The target was a DUF7683 domain-containing protein from Burkholderiaceae, possibly a single domain of it: MSLHPVQRFISRFEKGNEFSLFEIPFVINPSLDELQDICGFERDDLMYEEVELDDEKLKKLRKFVASDFDADGYVYYLSCVDATD

The starting binder was an antibody Fv: VH: QVQLVESGGGVVRPGRSLRLSCAASGFTFRNSSMNWVRQAPGKGLEWVAYIRYIGRRKYYRDSVKGRFTISRDDSKNTLYLQMNSLRTEDTAVYYCARIEKFRISEGLYHDALAVWGLGTTVTVSS VL: DIVMTQSPLSLSVTPGEPASISCRSSQSLVDLDGNNQLDWYLQKPGHSPQLLIYLASNRFSGVPDRFSGSGSGTEYTLKISRVEAEDVGVYYCMQTNRIPPTFGQGTKLEIK

Structure prediction before any mutation:
């Protein structure tokens, strides 16, 4: 299977709001294996679909980002988009 | 050029169903969140439904919840609105609208309805 | 749902004169990052809506600088410094701070 290039990042939305987006880049890029382990997916899941990040997943992802997370005010997702040429 | 073209409108009796389509071109459809917005004759704009890109999140206005289903087929660059159990108050021009991300500061974006289709007319009448 | 109330509902302006449209919300539109979640749209006769202003005060690309937006919290204003014939249409504010997003009822701008 040939993989197309993707970009992954954490999307932050204020609870009850879908029109304000904060994109949190990885400052240390996790591997797909690491993301599968953190989020509870099998090795054959390429994780192209967005994953909602609960507190446990956020704690495990903290080392890959420069920002703290605030789960009281915000909802976070692991996002995957096609890389642009 | 970015383009959105709606189709599938028509005249139907209450209780019937219609499926609207919105054909997209000129942009990477699978990277865009999409909306349906409607406008009753001589009235203002009313948001109907939203579907997230790269995901399954969908939102509906309360008056259509359980009757309307928003969906997308990224391989065909097409947005859909399945409208079941239609009522006379659903009579409107239906627009599809594309979210554009506007960078506000580093990492922070605002999503706004920057591209709109031409609309398709739905008339629900006994 | 957040109720958006526009005034006036209709406005007749002599070309070259200023126009002002206000929009009030039933709740604050300030998000946790301090941004005013309020956009302005224009629907010209026979056309689809077009974005004018986002986040209360930012002009969308190609919008003339005679259009300006201001306000915060629950009160917002769109101003046109010198109205031109091409500005005719219905103006809508739209809040994006809470789902469902909601529009004002519209303000029709006409030329005297």

The site combined target strands with acidic loops. At the outset, CDR-H3 made backbone hydrogen bonds to target F19, L21 and E23, while CDR-H2 arginines faced target E18, E49 and E50. The light chain met target residues between R12 and F19, along with G73 and Y74.

All structures and binding outcomes here were predicted by computation, and none came from an experiment. Residues are numbered sequentially along each chain, not by an antibody scheme. Each design was built on the running best and compared with it.

## Design 1

Heavy-chain Y109F + light-chain P101F ranked worse than the start. Heavy-chain Y109 had bonded to the backbone of target L21 and rested against E23, whereas phenylalanine only grazed L21 and F22. Light-chain F101 still met target F19, but heavy-chain H110 and D111 lost their bonds to the F19 backbone. Either edit could have loosened CDR-H3.

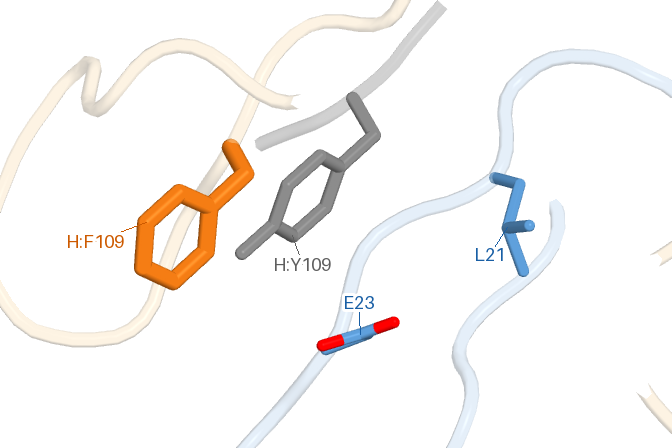
Heavy-chain Y109F, with the old side chain in gray, the new in orange, and target L21 and E23 in blue. These views use one predicted model apiece and draw its polar contacts as dashes; some don't hold up in repeat predictions, and the text doesn't count them.

## Design 2

Heavy-chain I54L + light-chain P101M was expected to enhance affinity and became the running best. The leucine, in CDR-H2, retained contact with target E49 but left V81, and the methionine stayed against target F19. Heavy-chain Y50 also reached F19, while R52 took over from R57 in pairing with target E18. Neither edit could be credited alone.

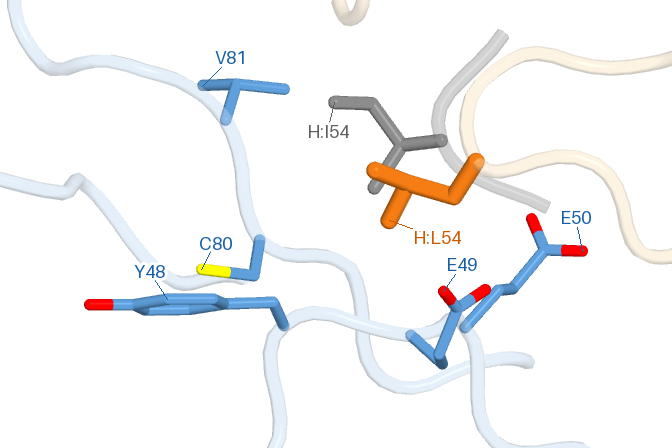
Heavy-chain I54L beside target E49, E50 and V81.

## Design 3

Heavy-chain F27Y + H110I was far less likely to bind, by the model. Beforehand, F27 in CDR-H1 had made no lasting contact, and H110 in CDR-H3 had only brushed target F19. The variant could not be placed reliably, so contacts did not explain the drop.

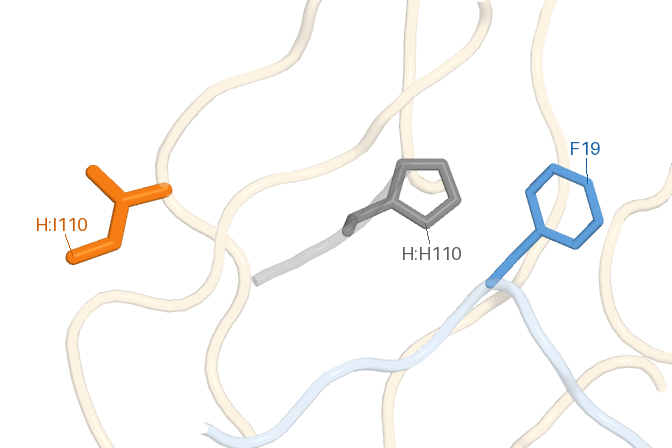
Heavy-chain H110I near target F19, with the variant laid onto the earlier pose.

## Design 4

Heavy-chain R57N was far inferior by the score. Asparagine preserved the hydrogen bond to target Y77 but gave up arginine's packing against that ring and its salt bridge to target E52. Heavy-chain R52 also lost its pairing with target E18. This acidic patch appeared to favor a long, positive side chain.

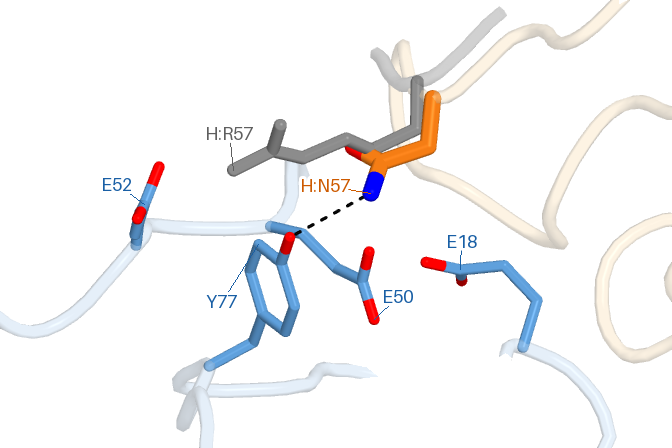
Heavy-chain R57N among target E18, E50, E52 and Y77.

## Design 5

With heavy-chain Y109P, the design ranked far worse. Tyrosine had lain against target L21 and E23 and shared a backbone hydrogen bond with L21. Proline lacks an amide hydrogen and constrains the backbone, so it may have broken this pairing, although no dependable pose emerged to confirm that.

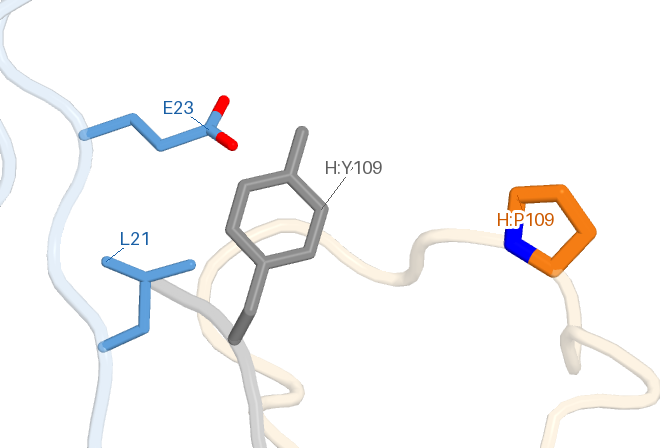
Heavy-chain Y109P by target L21 and E23, with the variant laid onto the earlier pose.

## Design 6

Heavy-chain N31W + E106M was expected to reduce affinity sharply. In CDR-H1, N31 had touched target V81 and bonded to the backbone of D82. Tryptophan spread across target C80, V81 and D82 without that bond, while heavy-chain position 106 remained at the fringe of target F22. Broader packing may have been a poor substitute for the polar contact, though the edits were not separated.

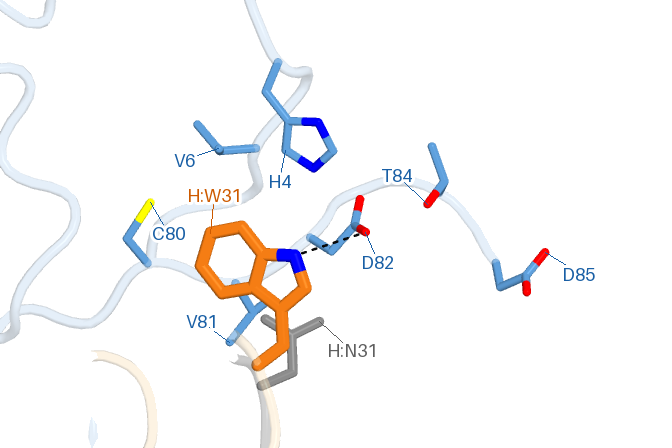
Heavy-chain N31W alongside target C80, V81, D82 and D85.

## Design 7

Heavy-chain L54G + light-chain D31H ranked far worse. Glycine gave up the contact with target E49. Histidine, in CDR-L1, removed a negative charge near target E14 but exchanged a hydrogen bond to S20 for packing against F22 and Y74. Light-chain L32 and I99 lost their backbone bonds to target E14 and G16, suggesting a less well seated light chain.

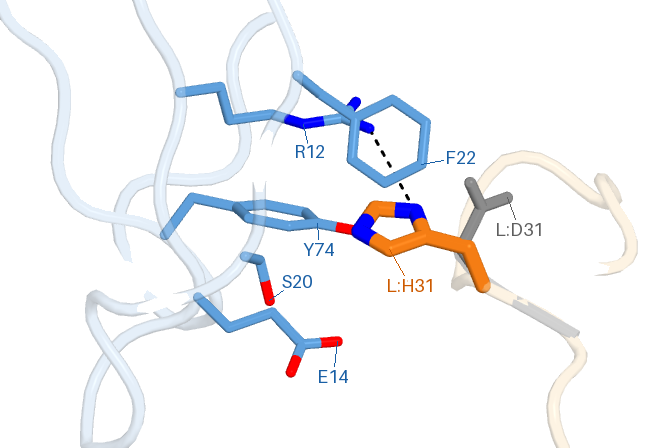
Light-chain D31H near target E14, S20, F22 and Y74, with the old binder laid onto the new pose.

## Design 8

By the model, heavy-chain R52P made binding less likely. Arginine had formed salt bridges with target E18 and E50 and leaned on F13 and Y77, whereas proline held no stable contact. The loss of both charge and reach probably accounted for the decline.

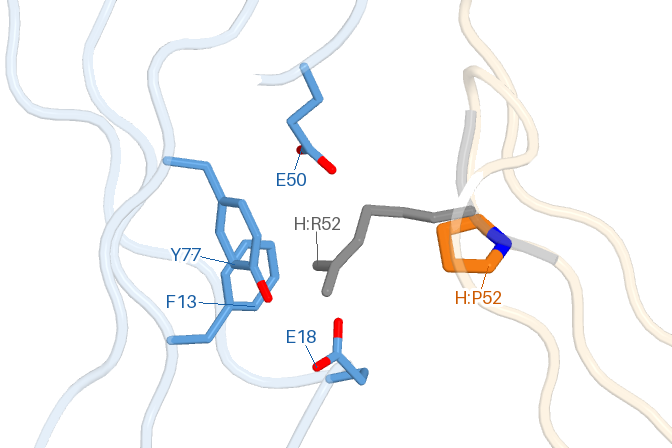
Heavy-chain R52P with target F13, E18, E50 and Y77.

## Design 9

Heavy-chain N31S + R56S was inferior by the score. Serine at 31 lost the contacts with target V81 and D82. Serine at 56 packed against and hydrogen-bonded to target E50, which arginine had scarcely reached. The loss in CDR-H1 may have outweighed that gain.

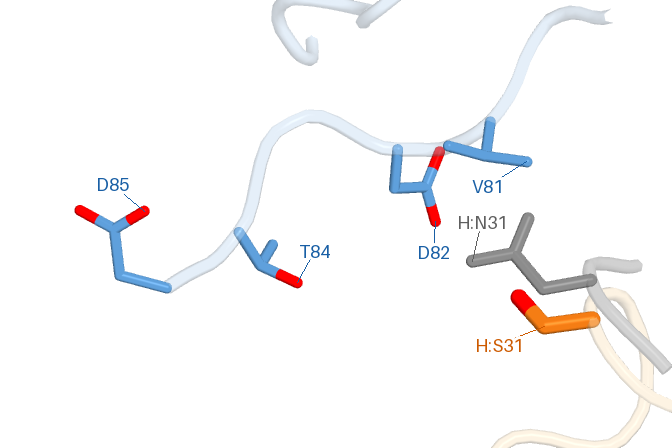
Heavy-chain N31S near target V81, D82, T84 and D85.

## Design 10

Reduced affinity was predicted for heavy-chain Y59N + Y109R. Asparagine kept the hydrogen bond to target E18 but lacked the ring's packing. Arginine at 109 lost the backbone bond to target L21 and lay against F22, close to the like-charged R12. Heavy-chain G107 and L108 also let go of target E23 and F22, consistent with CDR-H3 slipping from the strand.

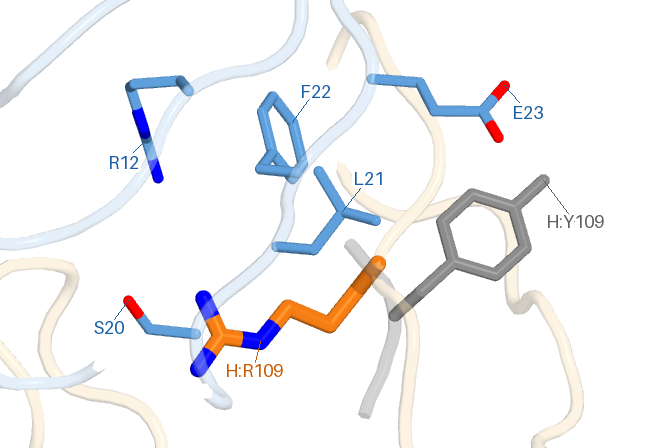
Heavy-chain Y109R amid target R12, L21, F22 and E23.

## Design 11

Heavy-chain N31Q ranked worse. Glutamine, longer by a methylene group, retained the contact with target V81 and the bond to the D82 backbone, and added packing against D82. These contacts offered no clear reason for the decline.

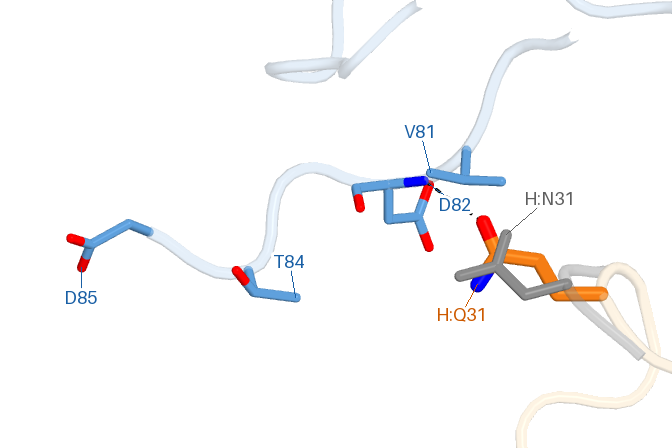
Heavy-chain N31Q beside target V81, D82, T84 and D85.

## Design 12

Heavy-chain G107D was far less likely to bind, by the model. Glycine's backbone bond to target E23 disappeared, the pose shifted, and aspartate instead met target A66 and S67. An added side chain may not have fitted the original loop shape, particularly an acidic one near E23.

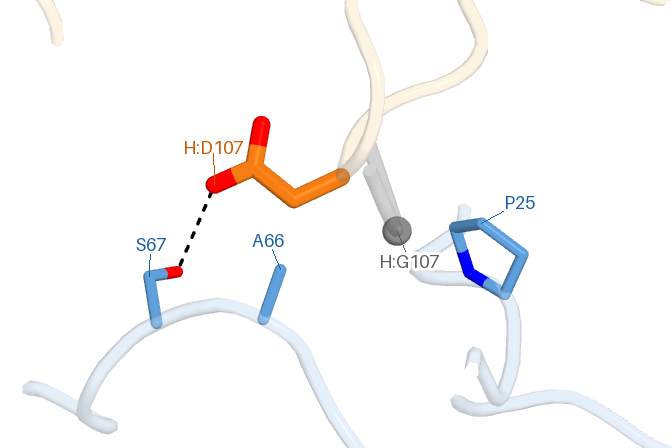
Heavy-chain G107D near target P25, A66 and S67, with the old binder laid onto the new pose.

## Design 13

Light-chain D33E was far inferior by the score. Glutamate maintained the salt bridge to target R12 and added a hydrogen bond to Y74, while heavy-chain Y50 lost its packing against target E18. Such modest changes did not explain so large a fall.

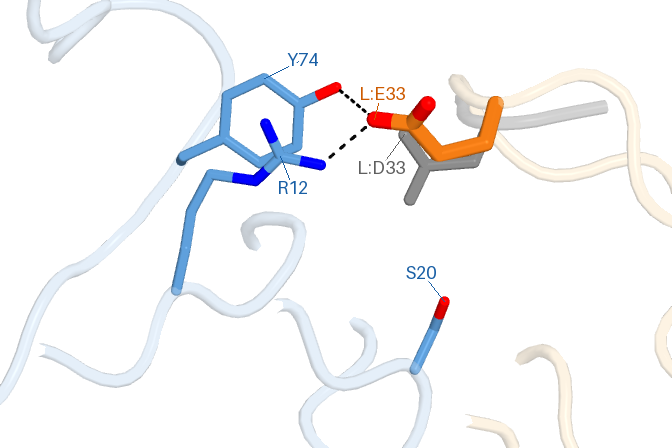
Light-chain D33E with target R12, S20 and Y74.

## Design 14

Heavy-chain D111L ranked better and was carried forward. Leucine kept the backbone bond and packing with target F19 and extended to L21. Heavy-chain Y50 left F19 and gained a hydrogen bond to target E18. A nonpolar side chain probably suited the hydrophobic F19 and L21 better than a carboxylate, which is costly to withdraw from water.

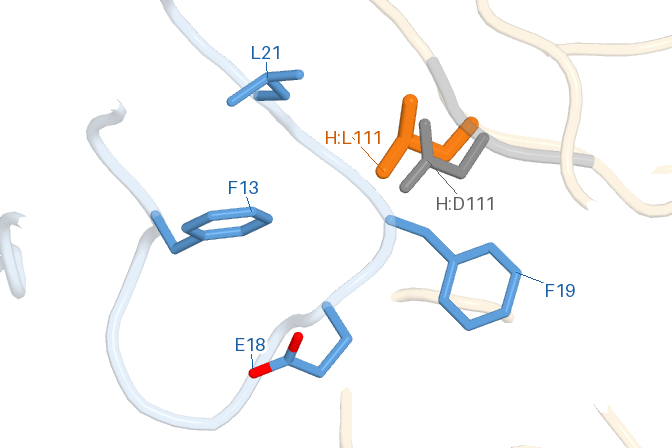
Heavy-chain D111L among target F13, E18, F19 and L21.

## Design 15

Light-chain D31N + M101P was superior by the score and became the running best. Asparagine kept the hydrogen bond to target S20 without placing a negative charge beside E14, and the restored proline still lay against target F19. Light-chain Q37 and the N97 backbone gained bonds to target N17, although heavy-chain H110 lost its bond to F19. Relief of repulsion was a plausible cause, but neither edit was tested alone.

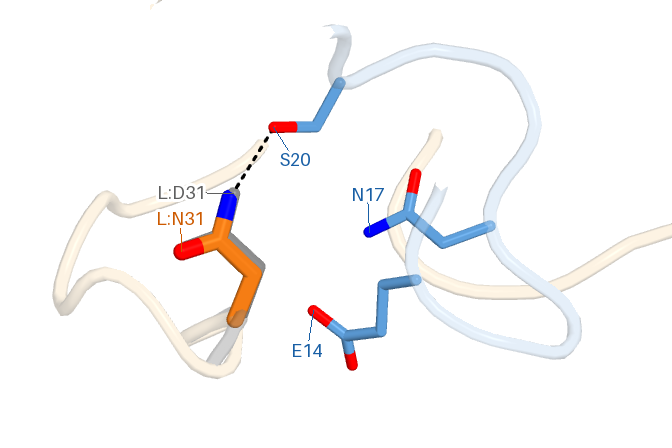
Light-chain D31N beside target E14, N17 and S20.

## Design 16

Light-chain L32K + T96W was expected to reduce affinity greatly. Lysine reproduced leucine's contacts with target E14, G73 and Y74, and tryptophan met F19 as threonine had. However, heavy-chain Y50 lost its hold on target E18, and heavy-chain R52 left target Y77. Added bulk near F19 may have disturbed these residues, although the lysine could also have contributed.

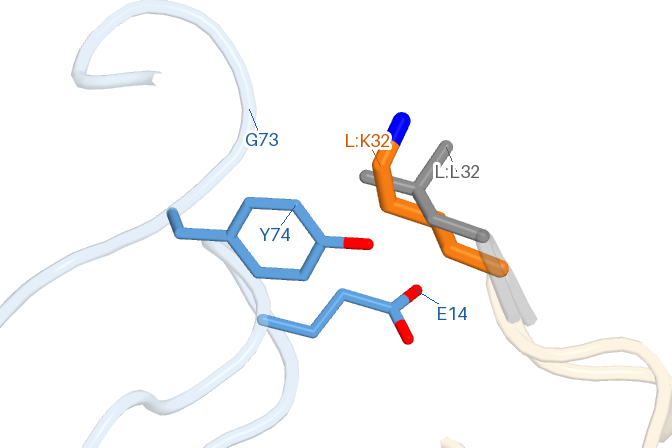
Light-chain L32K with target E14, G73 and Y74.

## Design 17

Heavy-chain Y53F + L111F ranked about the same, leaving the running best unchanged. Phenylalanine at 53 stayed against target V81 but lacked the hydroxyl that had bonded to S79. At 111, it matched leucine's contacts with target F19 and L21. Light-chain N31 lost its bond to target S20. Both edits may have been tolerated, or their effects may have cancelled.

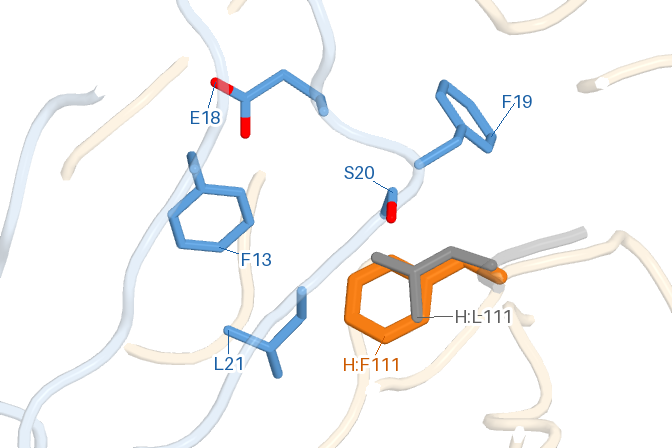
Heavy-chain L111F near target F13, F19 and L21.

## The resulting interface

The overall best was design 15, which ranked far better than the start and had a confidently predicted interface. It carried heavy-chain I54L + D111L and light-chain D31N, with light-chain position 101 returned to proline.

Its sequences were: VH: QVQLVESGGGVVRPGRSLRLSCAASGFTFRNSSMNWVRQAPGKGLEWVAYIRYLGRRKYYRDSVKGRFTISRDDSKNTLYLQMNSLRTEDTAVYYCARIEKFRISEGLYHLALAVWGLGTTVTVSS VL: DIVMTQSPLSLSVTPGEPASISCRSSQSLVNLDGNNQLDWYLQKPGHSPQLLIYLASNRFSGVPDRFSGSGSGTEYTLKISRVEAEDVGVYYCMQTNRIPPTFGQGTKLEIK

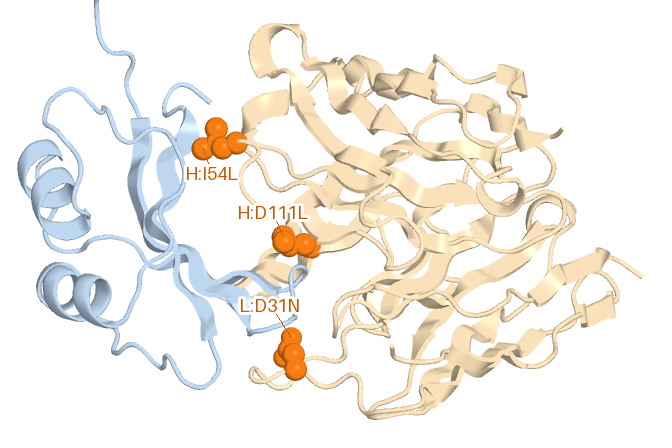
The whole final complex, with the target in pale blue, the binder in pale orange, and side chains differing from the start as orange spheres.

The predictions favored a CDR-H3 whose backbone paired with target E23, L21 and F19, through heavy-chain glycine at 107, tyrosine at 109 and a hydrophobic residue at 111. They also favored heavy-chain arginines at 52 and 57 against target E18, E50 and E52, with heavy-chain Y50 and Y59 bonding to E18. Asparagine fared best at heavy-chain 31, where it ultimately bonded to target D85. On the light chain, the preferred arrangement had a small, neutral hydrogen-bonding residue at 31, leucine at 32, aspartate at 33 opposite target R12, and compact residues at 96 and 101 beside target F19.

The predictions disfavored removing those arginines, placing aspartate at heavy-chain 107 or proline at 109, and lengthening heavy-chain N31 or light-chain D33 even conservatively. On the weaker evidence of paired edits, they also argued against a negative charge at light-chain 31 and large aromatic rings at light-chain 96 or 101.